Designing a nanobody against a Lachnospiraceae DUF3786 domain-containing protein

Target, a DUF3786 domain-containing protein from Lachnospiraceae: MEKQGQSVGRKKFFQNIGDYFNGKTEELSFACEALHGKRLEKGDVAYKLNLFSFLSIILRFWEADEDFPPTMQILVDKNVVDYMHYETLMFAITHMFDRIKKICADVIN

Starting nanobody, numbered sequentially along the chain: QVQLVESGGGLVQPGRSLRLSCAASGYTGSFKRMAWYRQAPGKQRELVASILINGNTVYADSVKGRFTISRDNGKNTVYLQMNSLKPEDTAVYYCNVPAGSYWGQGTQVTVSS

A model of the two together, with the target as the first chain:
Amino acid sequence: MEKQGQSVGRKKFFQNIGDYFNGKTEELSFACEALHGKRLEKGDVAYKLNLFSFLSIILRFWEADEDFPPTMQILVDKNVVDYMHYETLMFAITHMFDRIKKICADVIN
Amino acid sequence: QVQLVESGGGLVQPGRSLRLSCAASGYTGSFKRMAWYRQAPGKQRELVASILINGNTVYADSVKGRFTISRDNGKNTVYLQMNSLKPEDTAVYYCNVPAGSYWGQGTQVTVSS
């Protein structure tokens, strides 16, 4: 039932993304819905998103609390490197976040 | 403490309309996003429609052209106008604000001959 995932990307990139969305969970949720995401239960915002028709990712976000900074996590199937170069995957994820940020900017401003 | 109260559900014949309302209380500002989800027996809860404070909307493909989400920002109230109802729309409809994991109690909509 549950697919096995692995985290991708550079630590600094996801820290910056987490900082951006801290306090913006409603905007992030709307953006994920606009991208036709399927809502998941674990996280302050959690969605399954299709980067491509053949590739889904899991986005999980937690706002900062007393003990932890805000956390953005992207999980992919561990077999993704069988058919996609890592840099191509990171470009697609970066583009997805650029789209998400654009949607969220309309609400923030 | 935020409370969400849905109303407007009921039993109707196919082709008829219903209007759902959800009033939020216990919050002094305006929610930036309000949404309707639904859950049919044996299925996972799914998005029906979502609306931002600026008026932008998202709809599930299965309801596009038949359902309209709207909001009254001054009252923290979201509405769902459901036209041309089909038996497949039968579900419990939930109002949602994801921040803070607030859900209403749900209102039953049943579309049957």
């Amino acid at each position: 039932m549950e697919k096995q995932g692995q985290s991708v990307g550079r630590k600094k990139f996801f820290q910056n993304i987490g900082d951006y969305f801290n306090g913006k969970t409603e905007e992030l949720s709307f953006a994920c819905e606009a991208l036709h995401g399927k809502r998941l239960e674990k996280g302050d915002v959690a969605y399954k998103l299709n980067l491509f028709s053949f590739l889904s990712i899991i986005l999980r976000f937690w706002e900062a609390d007393e003990d932890f900074p805000p956390t953005m996590q992207i999980l992919v199937d561990k077999n993704v490197v069988d058919y996609m170069h890592y840099e191509t995957l990171m470009f697609a994820i970066t583009h997805m976040f650029d789209r998400i940020k654009k949607i969220c900017a309309d609400v923030i401003n | 403490q935020v409370q969400l109260v849905e109303s407007g559900g009921g039993l109707v014949q196919p082709g008829r309309s219903l209007r759902l309302s959800c009033a939020a209380s216990g919050y002094t500002g305006s929610f930036k996003r309000m949404a309707w989800y639904r859950q049919a027996p044996g299925k996972q809860r799914e998005l029906v429609a979502s609306i931002l404070i600026n008026g932008n909307t998202v709809y599930a493909d299965s309801v596009k052209g038949r359902f309209t989400i709207s909001r009254d920002n001054g009252k923290n109230t979201v509405y769902l106008q459901m036209n041309s109802l089909k038996p497949e729309d039968t579900a419990v409809y939930y109002c949602n604000v994801p921040a803070g994991s607030y859900w209403g109690q749900g209102t039953q909509v049943t579309v049957s001959s």

Every structure here, and every gain, loss or tie, is a computational estimate rather than a measurement.

1. The starting design is the first reference, and its Ile51, in CDR2, only grazes the target's Phe30. Would Ile51 to Phe make the binder better? Probably not; it looks far worse. No reliable complex emerges. So slight a contact explains little, but the bulkier ring may disturb the nanobody's own packing beneath CDR2.

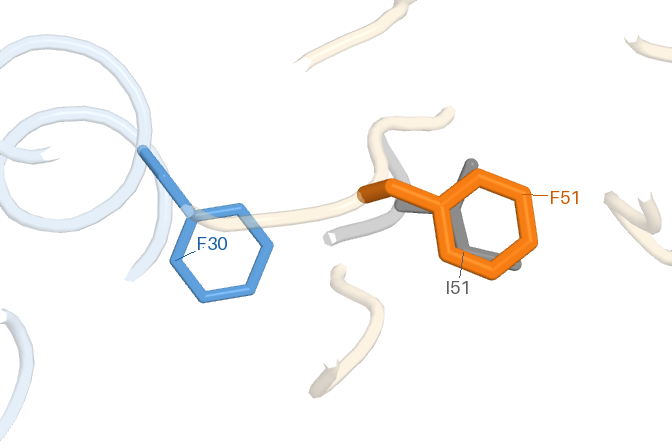
Ile51 to Phe near target Phe30, overlaid on the reference, with the old side chain gray, the new one orange and target residues blue. These views use one predicted model apiece and draw its polar contacts as dashes; the text follows the consensus of the predictions, so the two can differ.

2. The binder's Ser50, in CDR2, lies against target Phe30 and hydrogen-bonds to target Glu33. Does Ser50 to Asp gain or lose predicted affinity? It loses a great deal, and the binder cannot be placed with confidence. Aspartate probably fails because it swaps a hydrogen-bond donor for a negative charge beside a glutamate.

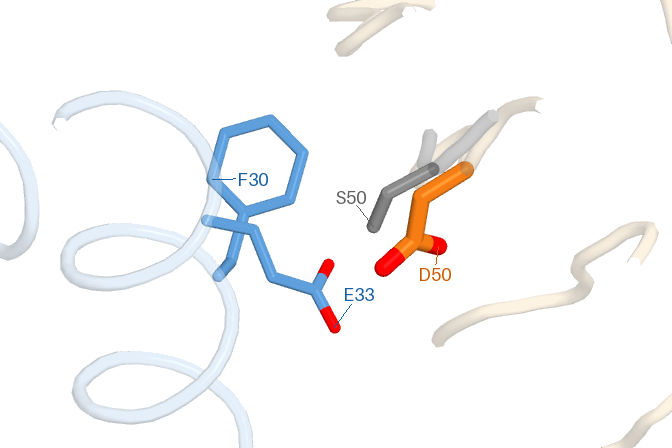
Ser50 to Asp, with target Phe30 and Glu33.

3. The binder's Arg33, in CDR1, touches the target's Glu26, Ser29 and Phe30, makes a backbone hydrogen bond to Glu26 and a salt bridge with Glu33, and sits near the like-charged Arg39. Does Arg33 to Lys sacrifice modelled binding strength? Yes, severely, with no dependable arrangement found. Lysine keeps the charge, so arginine's flat, hydrogen-bonding end probably supplies something that charge alone cannot.

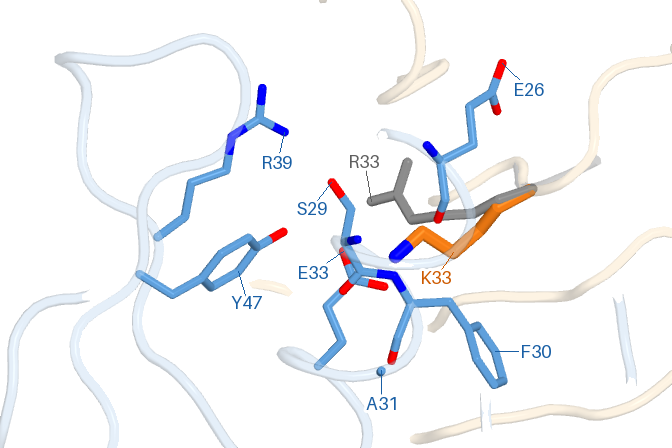
Arg33 to Lys, overlaid on the reference, with target residues including Glu26, Phe30, Glu33 and Arg39.

4. The binder's Ala99, in CDR3, brushes target Thr25 and Glu26. In what direction, if any, would Ala99 to Pro move predicted binding? Sharply upward, and this variant becomes the reference. Pro99 has no lasting contact with the target, but its neighbor Pro98 now rests on Glu26. The benefit may be indirect, with proline restricting the loop to a useful shape.

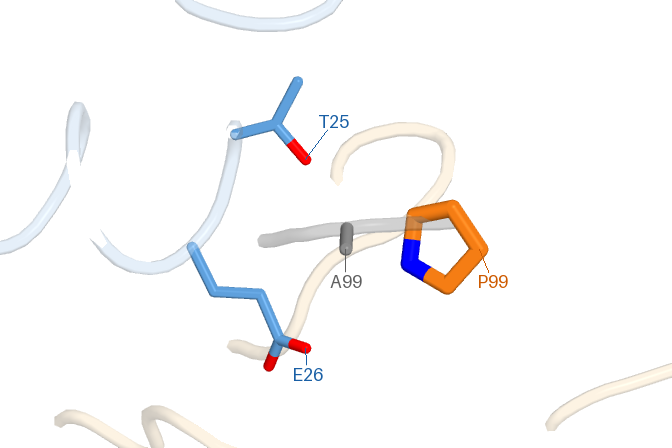
Ala99 to Pro, with target Thr25 and Glu26.

5. In CDR2, Ser50 meets target Phe30 and Glu33, Asn56 leans on Phe30, and Tyr59 skims target His36. Is it true, as a colleague thinks, that Ser50 to Thr, Asn56 to Asp and Tyr59 to Lys together weaken predicted binding? Yes, greatly; the model settles on no convincing complex. Threonine's extra methyl may crowd the site, or aspartate may suit Phe30 poorly, but the effects cannot be separated.

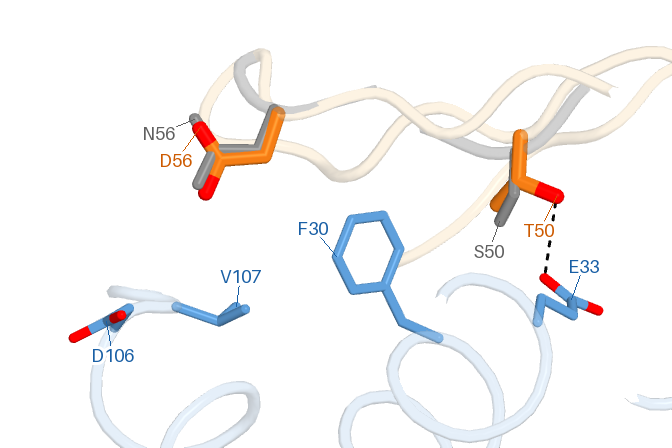
Ser50 to Thr and Asn56 to Asp, with target Phe30, Glu33, Asp106 and Val107.

6. The binder's Arg33 contacts target Glu26 and Ser29 and pairs with Glu33, while Asn56 touches Phe30. Before Arg33 to Tyr and Asn56 to Arg go on the order sheet, are they expected to hurt binding? Yes, it suffers. Tyr33 still reaches Glu26 and trades the Glu33 salt bridge for a hydrogen bond, while Arg56 gains a salt bridge with target Asp106. The binder's Ser50 leaves Phe30, and its Tyr37 loses a hydrogen bond to target Tyr47. The new charge pair seems not to repay these shifts, though either replacement could be responsible.

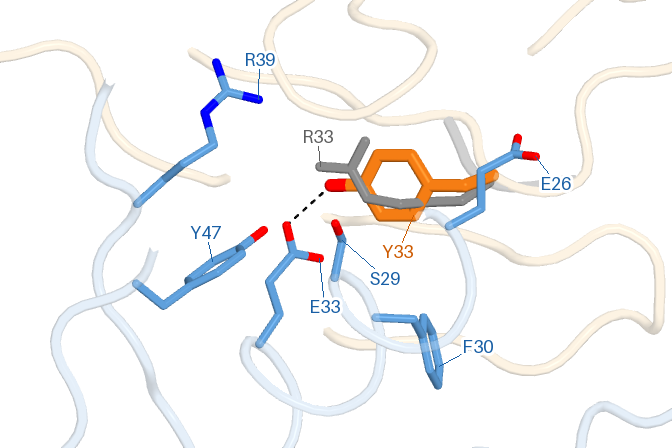
Arg33 to Tyr, with target residues including Glu26, Phe30, Glu33 and Tyr47.

7. Phe31 in CDR1 scarcely reaches target Glu26, and Asn56 lies on target Phe30. Would Phe31 to Tyr with Asn56 to Leu make the binder better? Probably not; it looks unchanged, and the reference stays. Both new residues keep the old contacts, and the binder's Ser101 gains a hydrogen bond to target Glu41. Position 56 apparently does not need asparagine's amide.

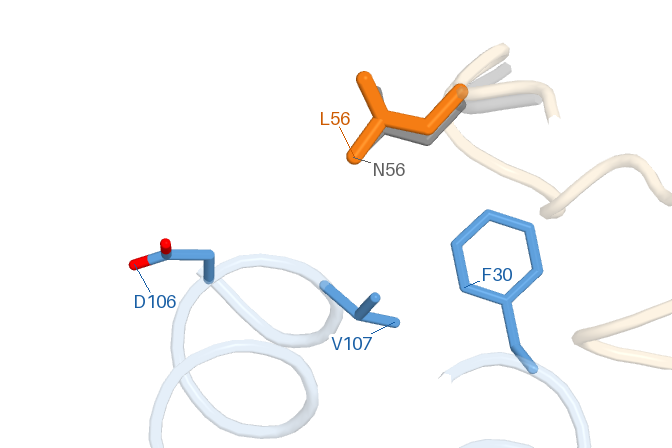
Asn56 to Leu, with target Phe30, Asp106 and Val107.

8. Asn54 in CDR2 is at the fringe of target Val107, and Pro98 in CDR3 rests on target Glu26. Do Asn54 to Ser and Pro98 to Gly together gain or lose predicted affinity? They gain, and both enter the reference. Ser54 remains peripheral, while Pro99 takes over the Glu26 contact from position 98. The binder's Arg33 forms a salt bridge with Glu26, although backbone hydrogen bonds to that residue and the Tyr37 bond to target Tyr47 disappear. Glycine may let CDR3 settle differently, but neither replacement is tested alone.

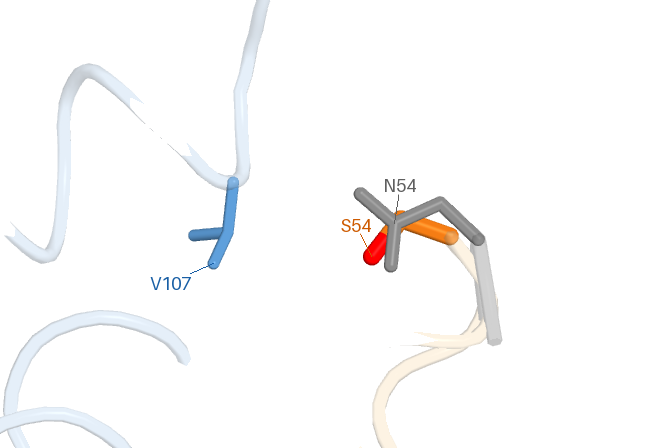
Asn54 to Ser, with target Val107.

9. Lys32 in CDR1 hydrogen-bonds to the backbone of target Gly23, lies along Glu26 and forms a salt bridge with Glu27. Does Lys32 to Arg sacrifice computed binding strength? No, it is roughly preserved, and the reference stands. Arginine drops the Gly23 bond but keeps the glutamate contacts, suggesting that either long, positive side chain suits this acidic patch.

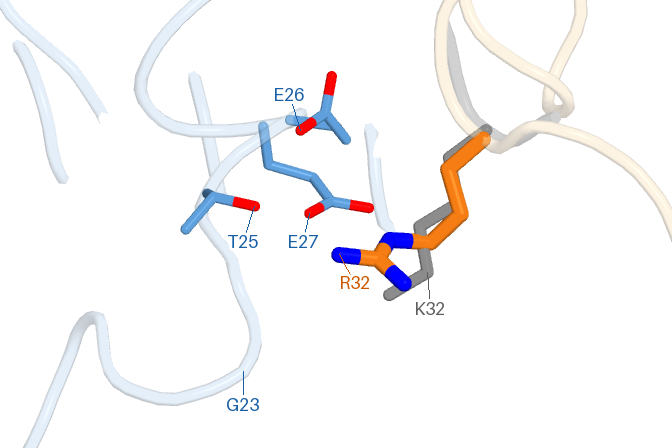
Lys32 to Arg, with target Gly23, Thr25, Glu26 and Glu27.

10. The binder's Lys32 pairs with target Glu27, Arg33 pairs with Glu26 and Glu33, and Asn56 touches Phe30 and Val107. Which way, if any, would Lys32 to Arg, Arg33 to Tyr and Asn56 to Ala move predicted binding? It stays put, as does the reference. Arg32 holds Glu27, Tyr33 hydrogen-bonds to Glu33, and Ala56 keeps both nonpolar contacts. In this setting position 33 can do without a charge, perhaps because tyrosine also offers a flat surface and a donor.

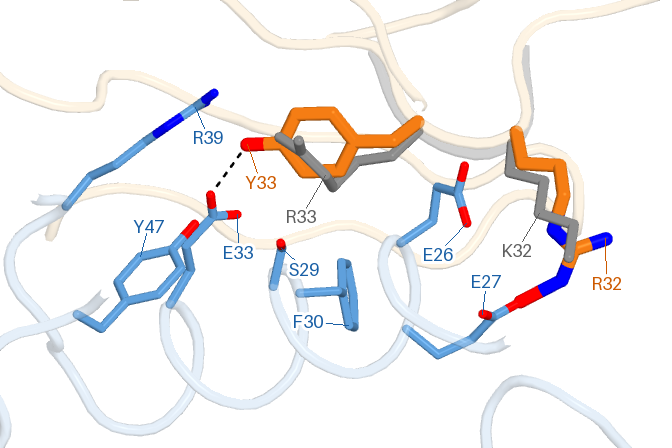
Arg33 to Tyr and Lys32 to Arg, with target residues including Glu26, Glu27 and Glu33.

11. The binder's Lys32 meets target Gly23, Glu26 and Glu27, Asn56 meets Phe30 and Val107, and Pro99 rests on Glu26. Is a colleague correct that Lys32 to Arg, Asn56 to Ala and Pro99 to Ala together weaken predicted binding? No, they strengthen it, and all are carried forward. Arg32 bridges both glutamates, and Ala56 keeps its position's contacts. Ala99 lies against target Thr25 and makes backbone hydrogen bonds to Ser29 and Arg39. Alanine restores the backbone NH that proline lacks, which may be useful now that Gly98 precedes it, but the credit belongs to the combination.

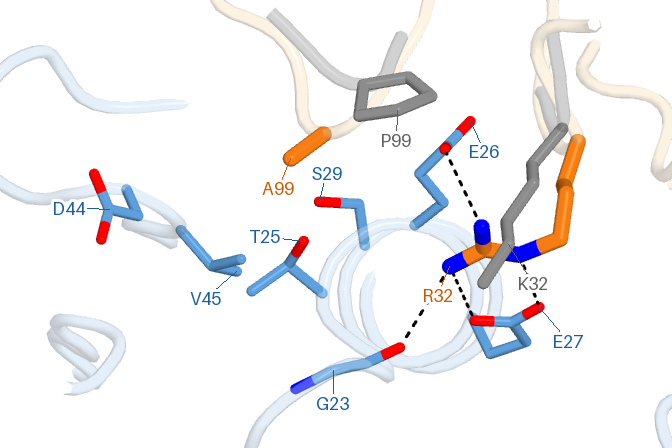
Lys32 to Arg and Pro99 to Ala, with target residues including Gly23, Thr25, Glu26, Glu27 and Ser29.

12. The binder's Ser50 engages target Phe30 and Glu33, while Gly100 and Ser101 in CDR3 hardly touch target Arg39. Would ordering Ser50 to Arg, Gly100 to Asn and Ser101 to Asp together hurt expected binding? Yes, badly, leaving no trustworthy complex. Arginine complements Glu33 in charge but may be too large for serine's space. The CDR3 replacements could also contribute.

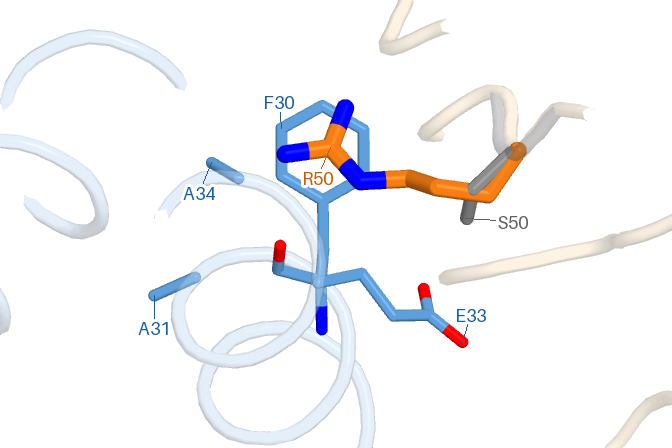
Ser50 to Arg, overlaid on the reference, with target Phe30, Ala31, Glu33 and Ala34.

13. The binder's Arg33 spans target Glu26, Ser29, Phe30 and Glu33. In CDR2, Ile51 grazes Phe30 and Leu52 covers Phe30 and Val107. Would Arg33 to Lys, Ile51 to Lys and Leu52 to Glu make a better binder? Probably not; it looks far worse, and its placement is uncertain. Lys33 was already damaging alone in step 3, and charging two hydrophobic positions plausibly adds to the harm.

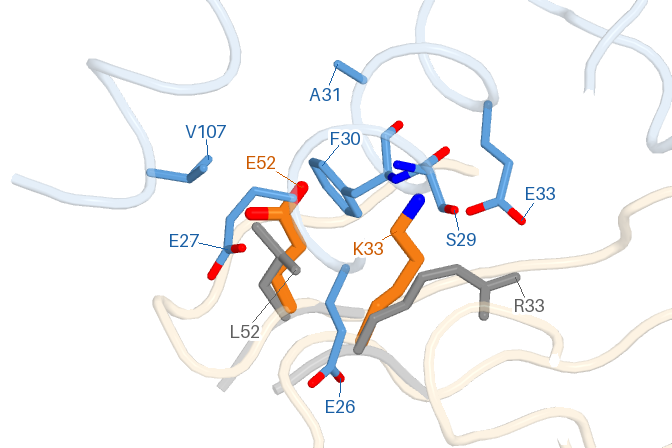
Arg33 to Lys and Leu52 to Glu, overlaid on the reference, with target residues including Glu26, Phe30, Glu33 and Val107.

14. The binder's Arg33 lies along the target helix from Glu26 to its salt-bridge partner Glu33. Does Arg33 to Asp gain or lose predicted affinity? It loses heavily, with no credible docking. A short, negative side chain probably covers little of the helix and is repelled by both glutamates.

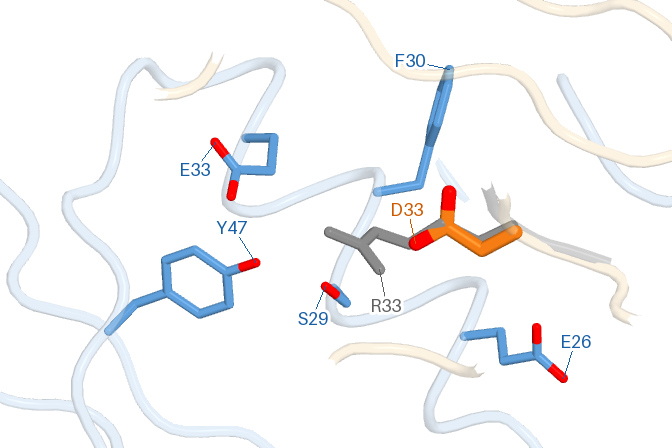
Arg33 to Asp, with target Glu26, Ser29, Phe30, Glu33 and Tyr47.

15. The binder's Arg33 pairs with target Glu33, Leu52 sits on Phe30 and Val107, and Thr57 in CDR2 just reaches Phe30. Do Arg33 to Tyr, Leu52 to Lys and Thr57 to Tyr sacrifice modelled strength? Yes, a great deal, and no clear binding mode remains. Since Tyr33 was tolerated in step 10, suspicion falls on lysine's charge against a nonpolar patch, though Tyr57 cannot be excluded.

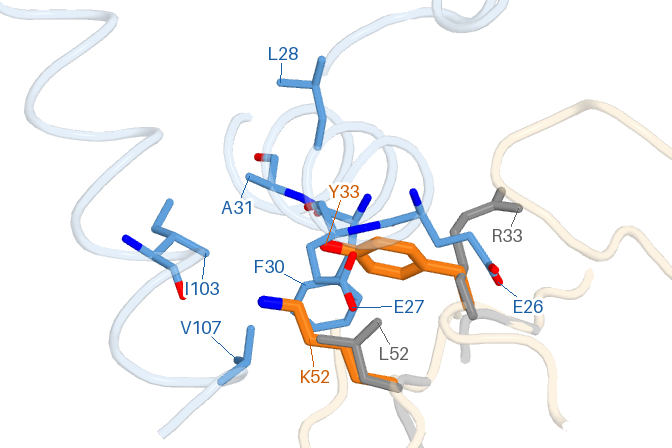
Arg33 to Tyr and Leu52 to Lys, overlaid on the reference, with target residues including Glu26, Phe30, Ile103 and Val107.

16. The binder's Leu52 contacts target Phe30 and Val107. In what direction, if any, would Leu52 to Phe move predicted binding? Neither way, so the reference keeps leucine. The ring holds both contacts and extends to target Glu26 and Glu27, but the binder's Arg32 no longer lies against Glu27, nor Ala56 against Val107. The larger hydrophobe seems to gain about as much as its neighbors lose.

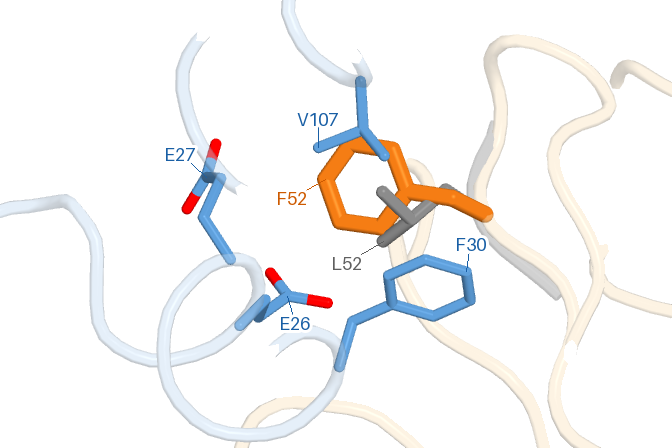
Leu52 to Phe, with target Glu26, Glu27, Phe30 and Val107.

17. Val58 in CDR2 rests on target Phe30 and Ala34. Does the prediction support a colleague who thinks Val58 to Ser binds more poorly? Yes, by a wide margin. Serine still touches both residues, but the binder's Arg33 leaves Phe30, and its Tyr37 contact and Ala99 hydrogen bond with target Arg39 are lost. A small polar group probably covers this nonpolar surface poorly, loosening the wider interface.

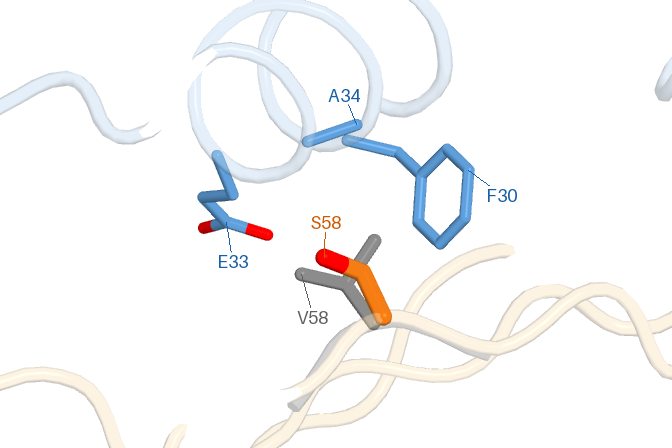
Val58 to Ser, with target Phe30, Glu33 and Ala34.

The best design overall comes from step 11. It carries Lys32 to Arg, Asn54 to Ser, Asn56 to Ala and Pro98 to Gly, with position 99 back at alanine. Its modelled interface is confident, and it is predicted to bind far better than the start.

Final sequence: QVQLVESGGGLVQPGRSLRLSCAASGYTGSFRRMAWYRQAPGKQRELVASILISGATVYADSVKGRFTISRDNGKNTVYLQMNSLKPEDTAVYYCNVGAGSYWGQGTQVTVSS

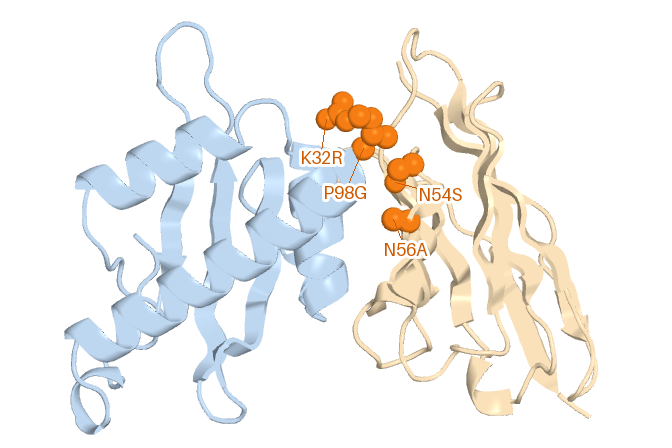
The final complex, with the target pale blue, the binder pale orange and side chains that differ from the start as orange spheres.

The predictions favor a binder that matches both the acidic and the nonpolar parts of the target helix running from Thr25 to Ala34. Target Glu26 and Glu27 suit a long, positive side chain at binder position 32. Target Glu33 suits arginine at binder position 33, with tyrosine tolerated in one setting, and a small hydrogen-bond donor, serine, at 50. The framework's Tyr37 and Leu47 also meet Glu33, but are never varied.

Around target Phe30, Ala34 and Val107, the predictions favor leucine or phenylalanine at binder position 52 and valine at 58, while alanine suffices at 56. In CDR3, the best combination has Gly98 followed by Ala99, whose backbone bonds to target Ser29 and Arg39.

They argue against lysine or aspartate at binder position 33, aspartate at 50, phenylalanine at 51 and serine at 58. Larger residues at 50 and charges at 52 also look risky, though that evidence comes only from combined replacements.